Interviewer: The target is a CdiI immunity protein domain-containing protein from Actinomycetes.

Target sequence: MRNEMVRAVKALADPAHQWSAWVRRELPPGGYDEFTHRIHILYDDTQVLEDPDAAIGIYLRSQEEADALRGLAQALDSLFDECGTELPDEAYLRAPGWPAVVEAANRALSSFDG

Starting binder: SRRAREFLDPSIFYNREALRRFFEFELRMYREAVARGDSESAAVSRAKMLKVLRYLERVAGRDPEALAVYREFKETVESL

This is the structural model for those sequences.
């Protein structure tokens, strides 16, 4: 749902959380978070990164939100193009393209403000 | 896009601990969805668990630990 989408984008926008949860595994019992988890929500569960325009009126409220998520998808595509898809989470967090993912996620969060 | 789809394939999980965390999370999501009568969400979680099983089956012939995990997860899914 929209709340899960927003939480996934927030996780991508928050390096402190990424290091705490994804690398140091500082999660409550039964908790689950890692890079691929957030990508599953955005690409599979909500599809806001795969087809943001189609999500307007379902999970997204405007073309502005769709454009911001398209920017996030483009940053992720560039990351995967440079690094491949087989690295552990820590390696992605250290990749040269990771700051662009964080920045695009932050721009998407800004678009969610009403 | 296609690169993100490759990233989502269970065969790219860094290690078996990550694969187990993913499977156990989807199992919990499956059980919660069944408990609330959400058959669509339950089917999604089951499909994700089945993707893990297909990956483990592919590698089991070369990896005794993967075979053991495969048998464990298969028994779990069949009990659902």
């Amino acid at each position: 749902m929209r709340n899960e989408m927003v939480r996934a984008v927030k996780a991508l926008a928050d390096p402190a959380h990424q290091w705490s949860a994804w690398v140091r595994r500082e999660l409550p019992p039964g908790g689950y978070d890692e890079f691929t988890h957030r990508i599953h929500i955005l690409y599979d569960d909500t599809q806001v990164l795969e087809d943001p325009d189609a999500a307007i009126g379902i999970y997204l409220r405007s073309q502005e939100e769709a454009d911001a998520l398209r920017g996030l998808a483009q940053a992720l595509d560039s990351l995967f193009d440079e690094c491949g898809t087989e690295l552990p989470d820590e390696a992605y967090l250290r990749a040269p393209g990771w700051p662009a993912v964080v920045e695009a996620a932050n721009r998407a969060l800004s678009s969610f403000d009403g | 896009s296609r690169r993100a789809r490759e990233f989502l394939d269970p065969s790219i999980f860094y290690n078996r601990e990550a694969l187990r965390r993913f499977f156990e999370f989807e199992l919990r999501m499956y059980r919660e969805a069944v408990a609330r009568g959400d058959s669509e969400s339950a089917a999604v979680s089951r499909a994700k668990m089945l993707k893990v099983l297909r990956y483990l089956e592919r590698v089991a012939g070369r990896d005794p630990e993967a075979l053991a995990v495969y048998r464990e997860f298969k028994e779990t899914v069949e009990s659902l």

All structures and binding effects here are computed predictions, not laboratory measurements.

The first step puts glutamate in place of the binder's Ala4 and arginine in place of Phe22. Is that neutral for binding?

Designer: Yes, it is predicted to be about neutral. Ala4 rests against target Tyr43 and Phe80, and Phe22 against target Tyr32 and His40. The variant cannot be placed reliably, so contacts don't explain the tie. Only improvements carry forward, so the parent sequence stays.

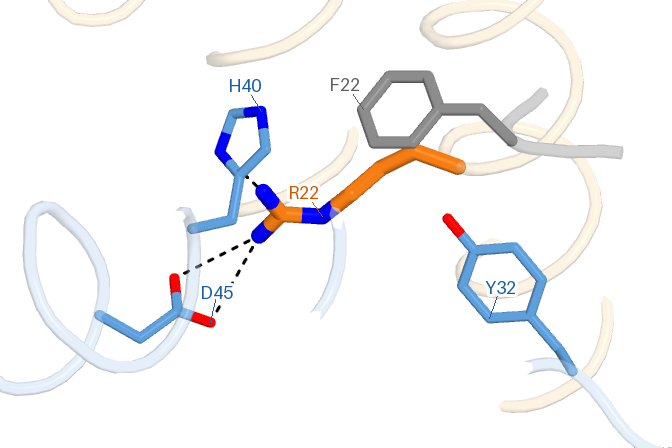
Arginine (orange) in place of binder Phe22 (gray), with target Tyr32, His40 and Asp45 (blue). The close-ups each come from a single predicted structure, whose polar contacts are dashed; the text follows the consensus of the predictions, so the two can differ.

Interviewer: Does aspartate in place of Tyr14 make the association less stable?

Designer: Yes, in the prediction. Tyr14, in the binder's second helix, has no lasting target contact and the variant's placement is uncertain, so the cause is unclear.

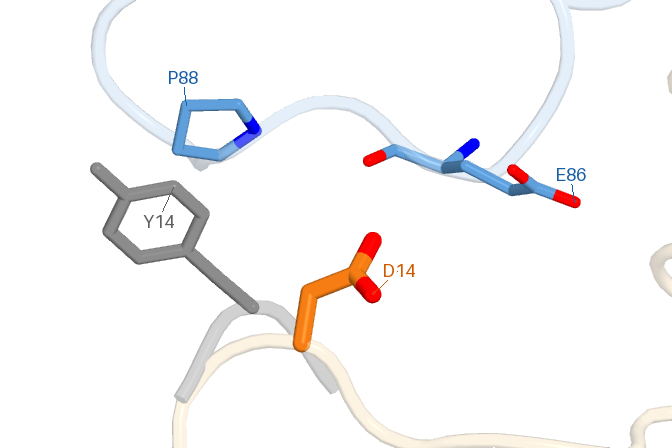
Aspartate in place of Tyr14, overlaid on the parent's pose, with target Glu86 and Pro88.

Interviewer: Which way does affinity shift with threonine in place of Ser1 and methionine in place of Lys48?

Designer: Predicted affinity drops. Ser1, at the binder's tip, hydrogen-bonds to target Asp77, and Lys48, in the third helix, forms a salt bridge with target Asp45. Methionine cannot pair charges, but with no dependable structure, neither swap can be singled out.

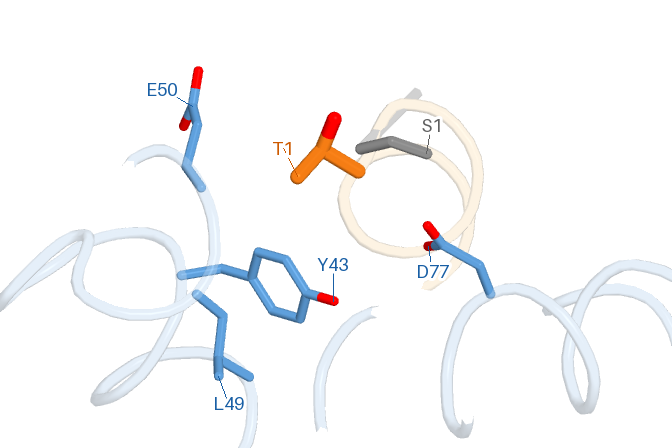
Threonine in place of Ser1, with target Tyr43, Leu49, Glu50 and Asp77.

Interviewer: How does glutamine in place of Lys48 compare with the parent sequence?

Designer: It is expected to underperform. Its contacts are unresolved, but both uncharged replacements appear in poorer variants, suggesting that the bridge to target Asp45 helps this parent.

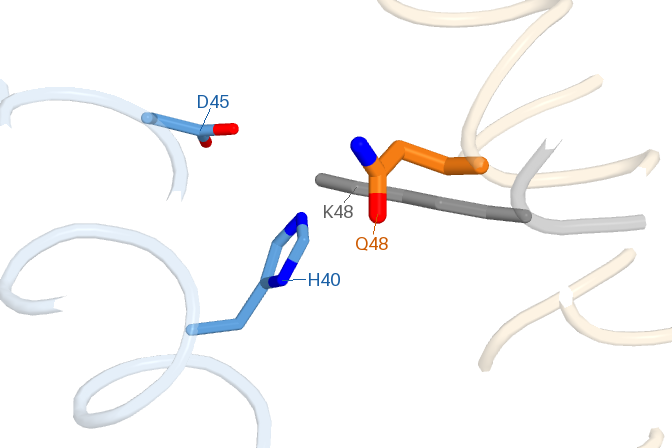
Glutamine in place of Lys48, with target His40 and Asp45.

Interviewer: Do arginine in place of Ile12 and tyrosine in place of Phe22 improve recognition?

Designer: Yes, predicted recognition improves, and both join the parent sequence. Ile12, in a loop, has no stable partner, whereas arginine bridges to target Glu86. Tyr22 keeps target Tyr32 and trades His40 for His37. The binder also shifts: its Phe25 reaches target Gly31, its Lys51 pairs with target Asp45, and its Lys48 switches to target Glu4. Better charge pairing may help, though neither swap is isolated.

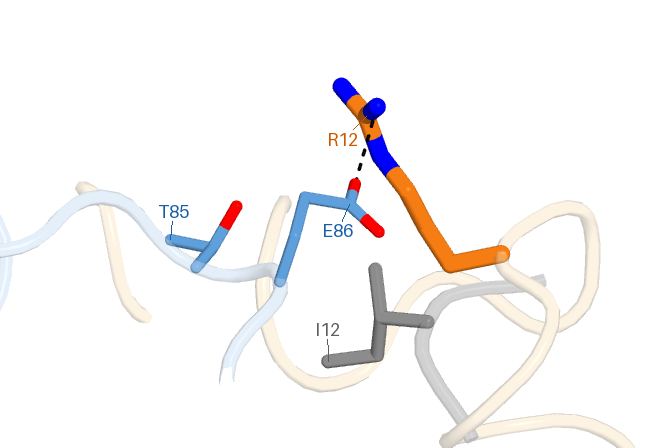
Arginine in place of Ile12, with target Thr85 and Glu86.

Interviewer: I need something at least as good as this parent. Do aspartate in place of Phe7 and phenylalanine in place of Tyr14 clear that bar?

Designer: No, they are predicted to fall short. Phe7, in the first helix, nestles among target Phe35, Thr36, Ile39, Phe80, Thr85 and Tyr92, while Tyr14 only grazes target Glu86 and Pro88. The new arrangement is uncertain, but a charge probably suits that largely hydrophobic pocket poorly.

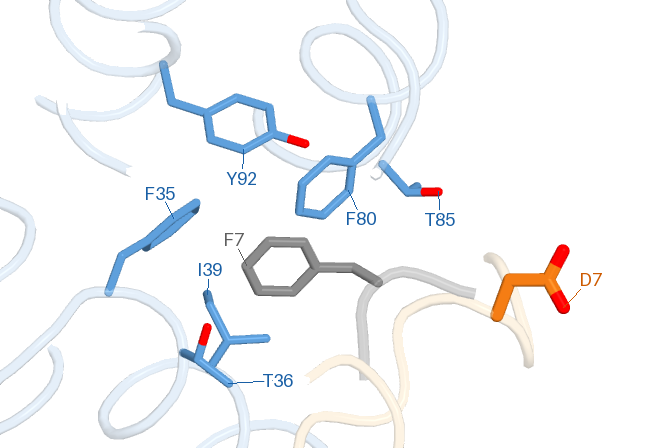
Aspartate in place of Phe7, overlaid on the parent's pose, with target Phe35, Ile39, Phe80 and Tyr92.

Interviewer: Are tyrosine in place of Arg5 and valine in place of Phe7 neutral?

Designer: No, they are computed to be detrimental. Tyrosine cannot reproduce Arg5's salt bridge to target Glu50, and valine may underfill the pocket. Both are inferences, since no trustworthy complex emerges.

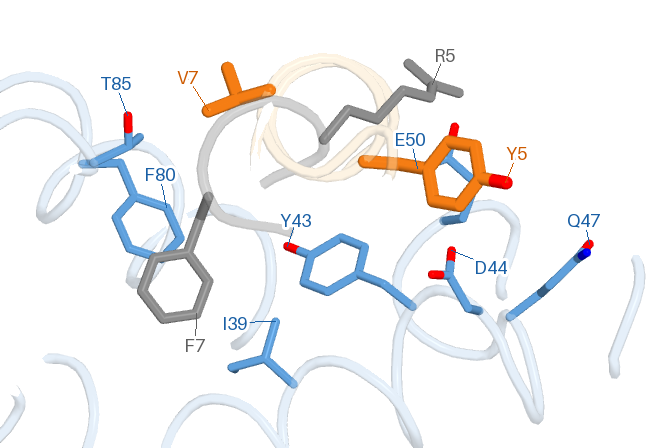
Valine in place of Phe7 and tyrosine in place of Arg5, overlaid on the parent's pose, with target Ile39, Glu50 and Phe80.

Interviewer: Does arginine in place of Lys51 destabilize the association?

Designer: Yes, the modelled association is less stable. Lys51, in the third helix, lies against target Asp45 and bridges to it. Arginine keeps the charge and its position is unresolved, so the loss is unexplained.

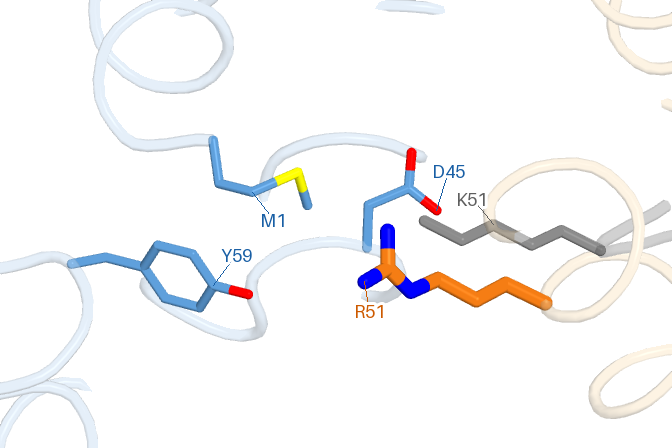
Arginine in place of Lys51, with target Met1, Asp45 and Tyr59.

Interviewer: This step puts threonine in place of Arg3, lysine in place of Tyr14, histidine in place of Tyr22 and arginine in place of Phe25. Where does affinity go?

Designer: Downward, by prediction. Arg3 bridges to target Asp81, while Tyr22 and Phe25 both lean on target Tyr32. Disturbing these probably matters more than changing the lightly engaged Tyr14, but the variant's contacts are unknown.

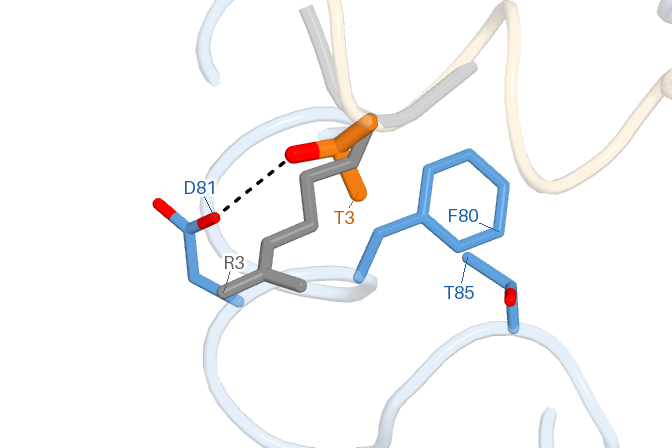
Threonine in place of Arg3, with target Phe80, Asp81 and Thr85.

Interviewer: Evaluate serine in place of Ala18, with arginine in place of each of Ser39, Lys51 and Tyr55.

Designer: That is expected to outperform the parent sequence, and all four carry forward. Ser18 exchanges alanine's contact with target Thr36 for a hydrogen bond to target Glu34. Position 55 leaves target Asp44 to touch His40 and bridge to Asp45, while binder Arg51 moves to target Met1. Position 39 stays unengaged. Since Arg51 alone fares worse, its effect seems to depend on its companions.

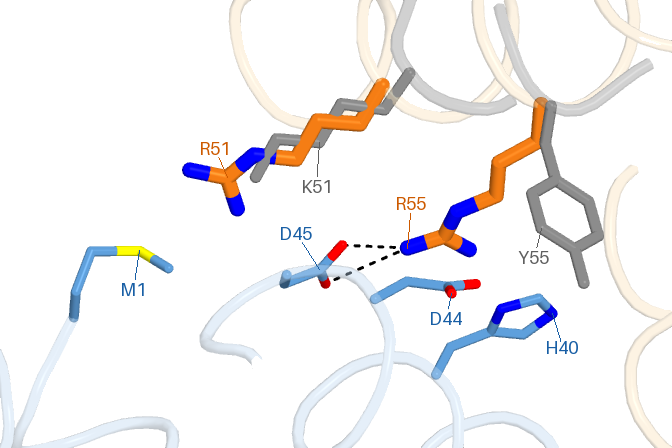
Arginine in place of Tyr55 and Lys51, with target Met1, His40, Asp44 and Asp45.

Interviewer: Does recognition improve with threonine in place of Arg3, alanine in place of Ser18, arginine in place of Lys48 and glutamate in place of Arg55?

Designer: No, predicted recognition worsens greatly. Thr3 still touches target Phe80 but loses the hydrogen bond to its backbone and the bridge to target Asp81. Ala18 gives up target Glu34, and Glu55 puts negative charge beside target Asp44. A new bridge from Arg48 to target Glu4 apparently cannot compensate.

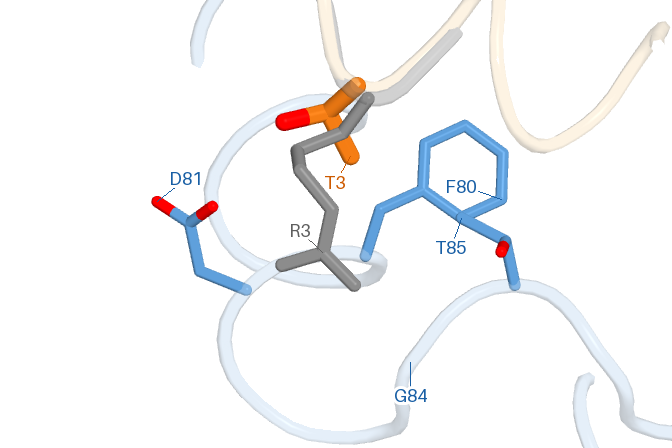
Threonine in place of Arg3, with target Phe80, Asp81, Gly84 and Thr85.

Interviewer: Does threonine in place of Arg28 at least match the parent sequence?

Designer: No, it is predicted to fall far short. Arg28, in the second helix, hydrogen-bonds to the backbone of target Gly30, which threonine seems too short to reach. Elsewhere, binder Ser1 and Arg55 lose their bonds to target Asp77 and Asp45, so Arg28 may steady the whole interface.

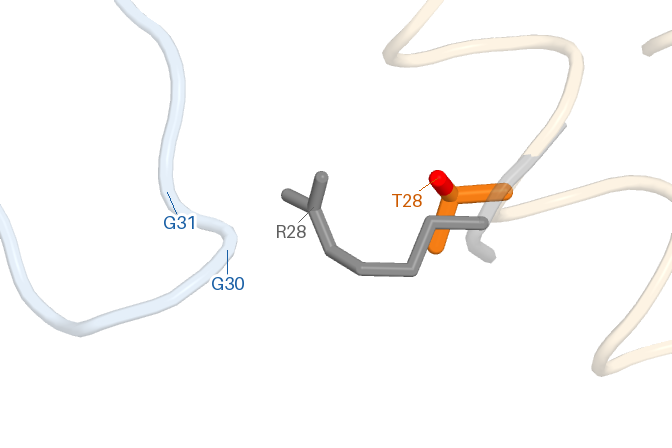
Threonine in place of Arg28, with target Gly30 and Gly31.

Interviewer: Take phenylalanine in place of both Leu8 and Arg21, glycine in place of Arg12 and glutamine in place of Arg55. Is that neutral?

Designer: No, it is computed to be severely detrimental. Leu8 fits against target Ile39 and His40, and the arginines bond to target Glu34, the Thr85 backbone and Asp45. Lost polar contacts or crowding could be responsible, but the variant has no credible placement.

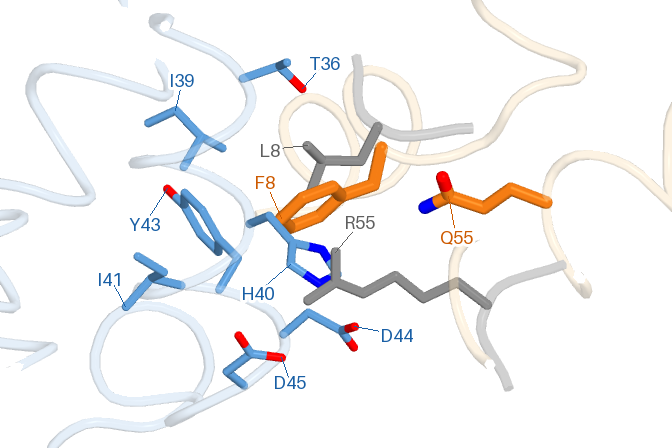
Phenylalanine in place of Leu8 and glutamine in place of Arg55, with target Ile39, His40, Asp44 and Asp45.

Interviewer: Does lysine in place of both Arg3 and Arg21 make the association less stable?

Designer: Yes, modelled stability falls. The lysines still touch target Phe80 and Tyr32, but the bridges to target Asp81 and Glu34 vanish, as does the Phe80 backbone bond. Arginine's reach and broad hydrogen-bonding head appear to matter beyond charge.

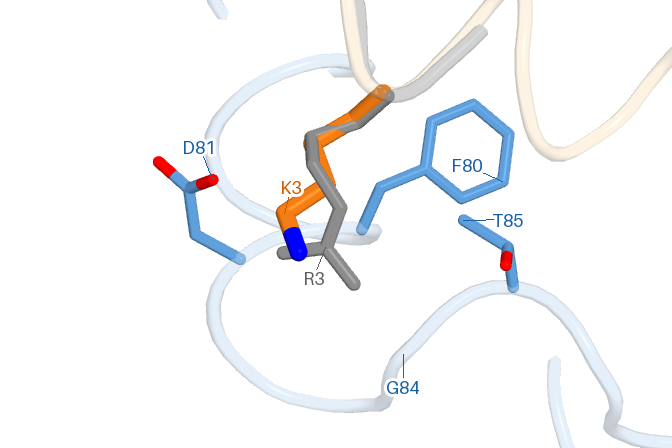
Lysine in place of Arg3, with target Phe80, Asp81, Gly84 and Thr85.

Interviewer: Predict how asparagine in place of Phe25 shifts affinity.

Designer: Affinity is expected to drop. The ring covers Gly31 and Tyr32 in a target loop. The smaller, polar asparagine keeps only Tyr32, probably burying less surface.

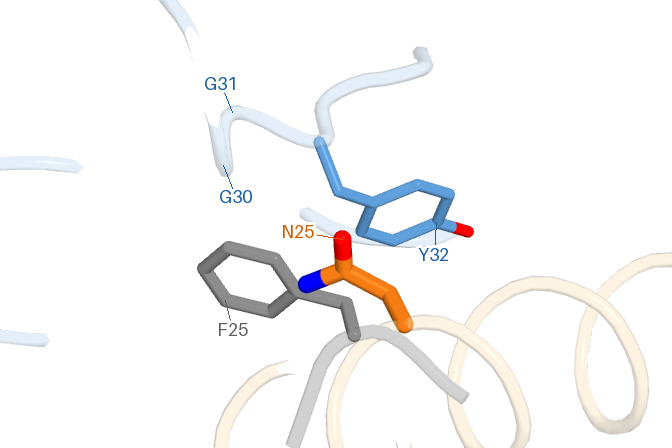
Asparagine in place of Phe25, with target Gly30, Gly31 and Tyr32.

Interviewer: How does proline in place of Phe13 compare with the parent sequence?

Designer: It is predicted to do better, and is kept. Neither residue holds a target contact, so the interface offers no explanation. Proline might stiffen the start of the second helix.

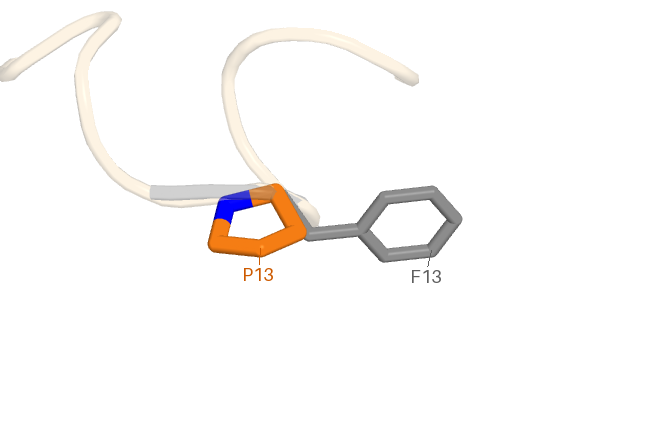
Proline in place of Phe13, with no target residue near enough to draw.

Interviewer: Do aspartate in place of Tyr14 and valine in place of Asn15 improve recognition?

Designer: Yes, predicted recognition improves, and both are kept. Position 14 stops brushing target Glu34 and Asp89, while the previously unengaged position 15 skims target His40. Binder Leu8 gains target Tyr43, and Arg55 gains target Asp44. Binder Arg21 escapes the like charge of target Arg25, although Arg12 loses its bridge to target Glu86. Asp14 alone sets the starting binder back, so context seems to matter.

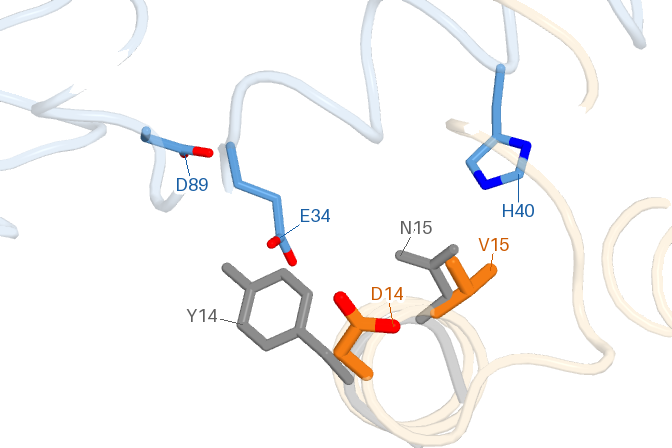
Aspartate in place of Tyr14 and valine in place of Asn15, with target Glu34, His40 and Asp89.

Interviewer: Which design is best overall?

Designer: This one, predicted to be far better than the start, with a confidently modelled interface: SRRAREFLDPSRPDVRESLRRYFEFELRMYREAVARGDRESAAVSRAKMLRVLRRLERVAGRDPEALAVYREFKETVESL

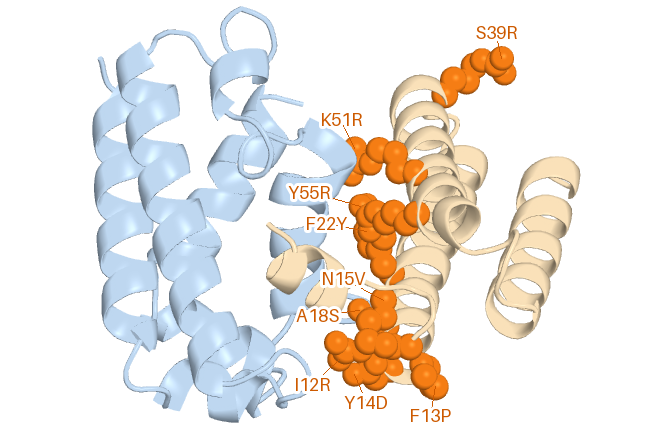
The final complex, with the target pale blue, the binder pale orange and side chains that differ from the start as orange spheres.

Interviewer: What does this target want from a binder?

Designer: The predictions favor hydrophobic packing bordered by arginines. Binder Phe7 fills the pocket around target Phe35 and Phe80, with Leu8 alongside, and binder aromatics at 22 and 25 cover target Tyr32. Binder arginines at 3, 5, 21, 51, 55 and 58 meet the target's acids, including Asp81, Glu50, Glu34, Asp45 and Asp44. Those at 12 and 28 hydrogen-bond to target backbone, and binder Ser18 to target Glu34. Proline is favored at 13.

They disfavor small or charged residues at 7, and short polar ones at 25 or 28. Acid at 55 and lysine at 3 and 21 also look best avoided, though that evidence, like that for position 7, comes from combined swaps.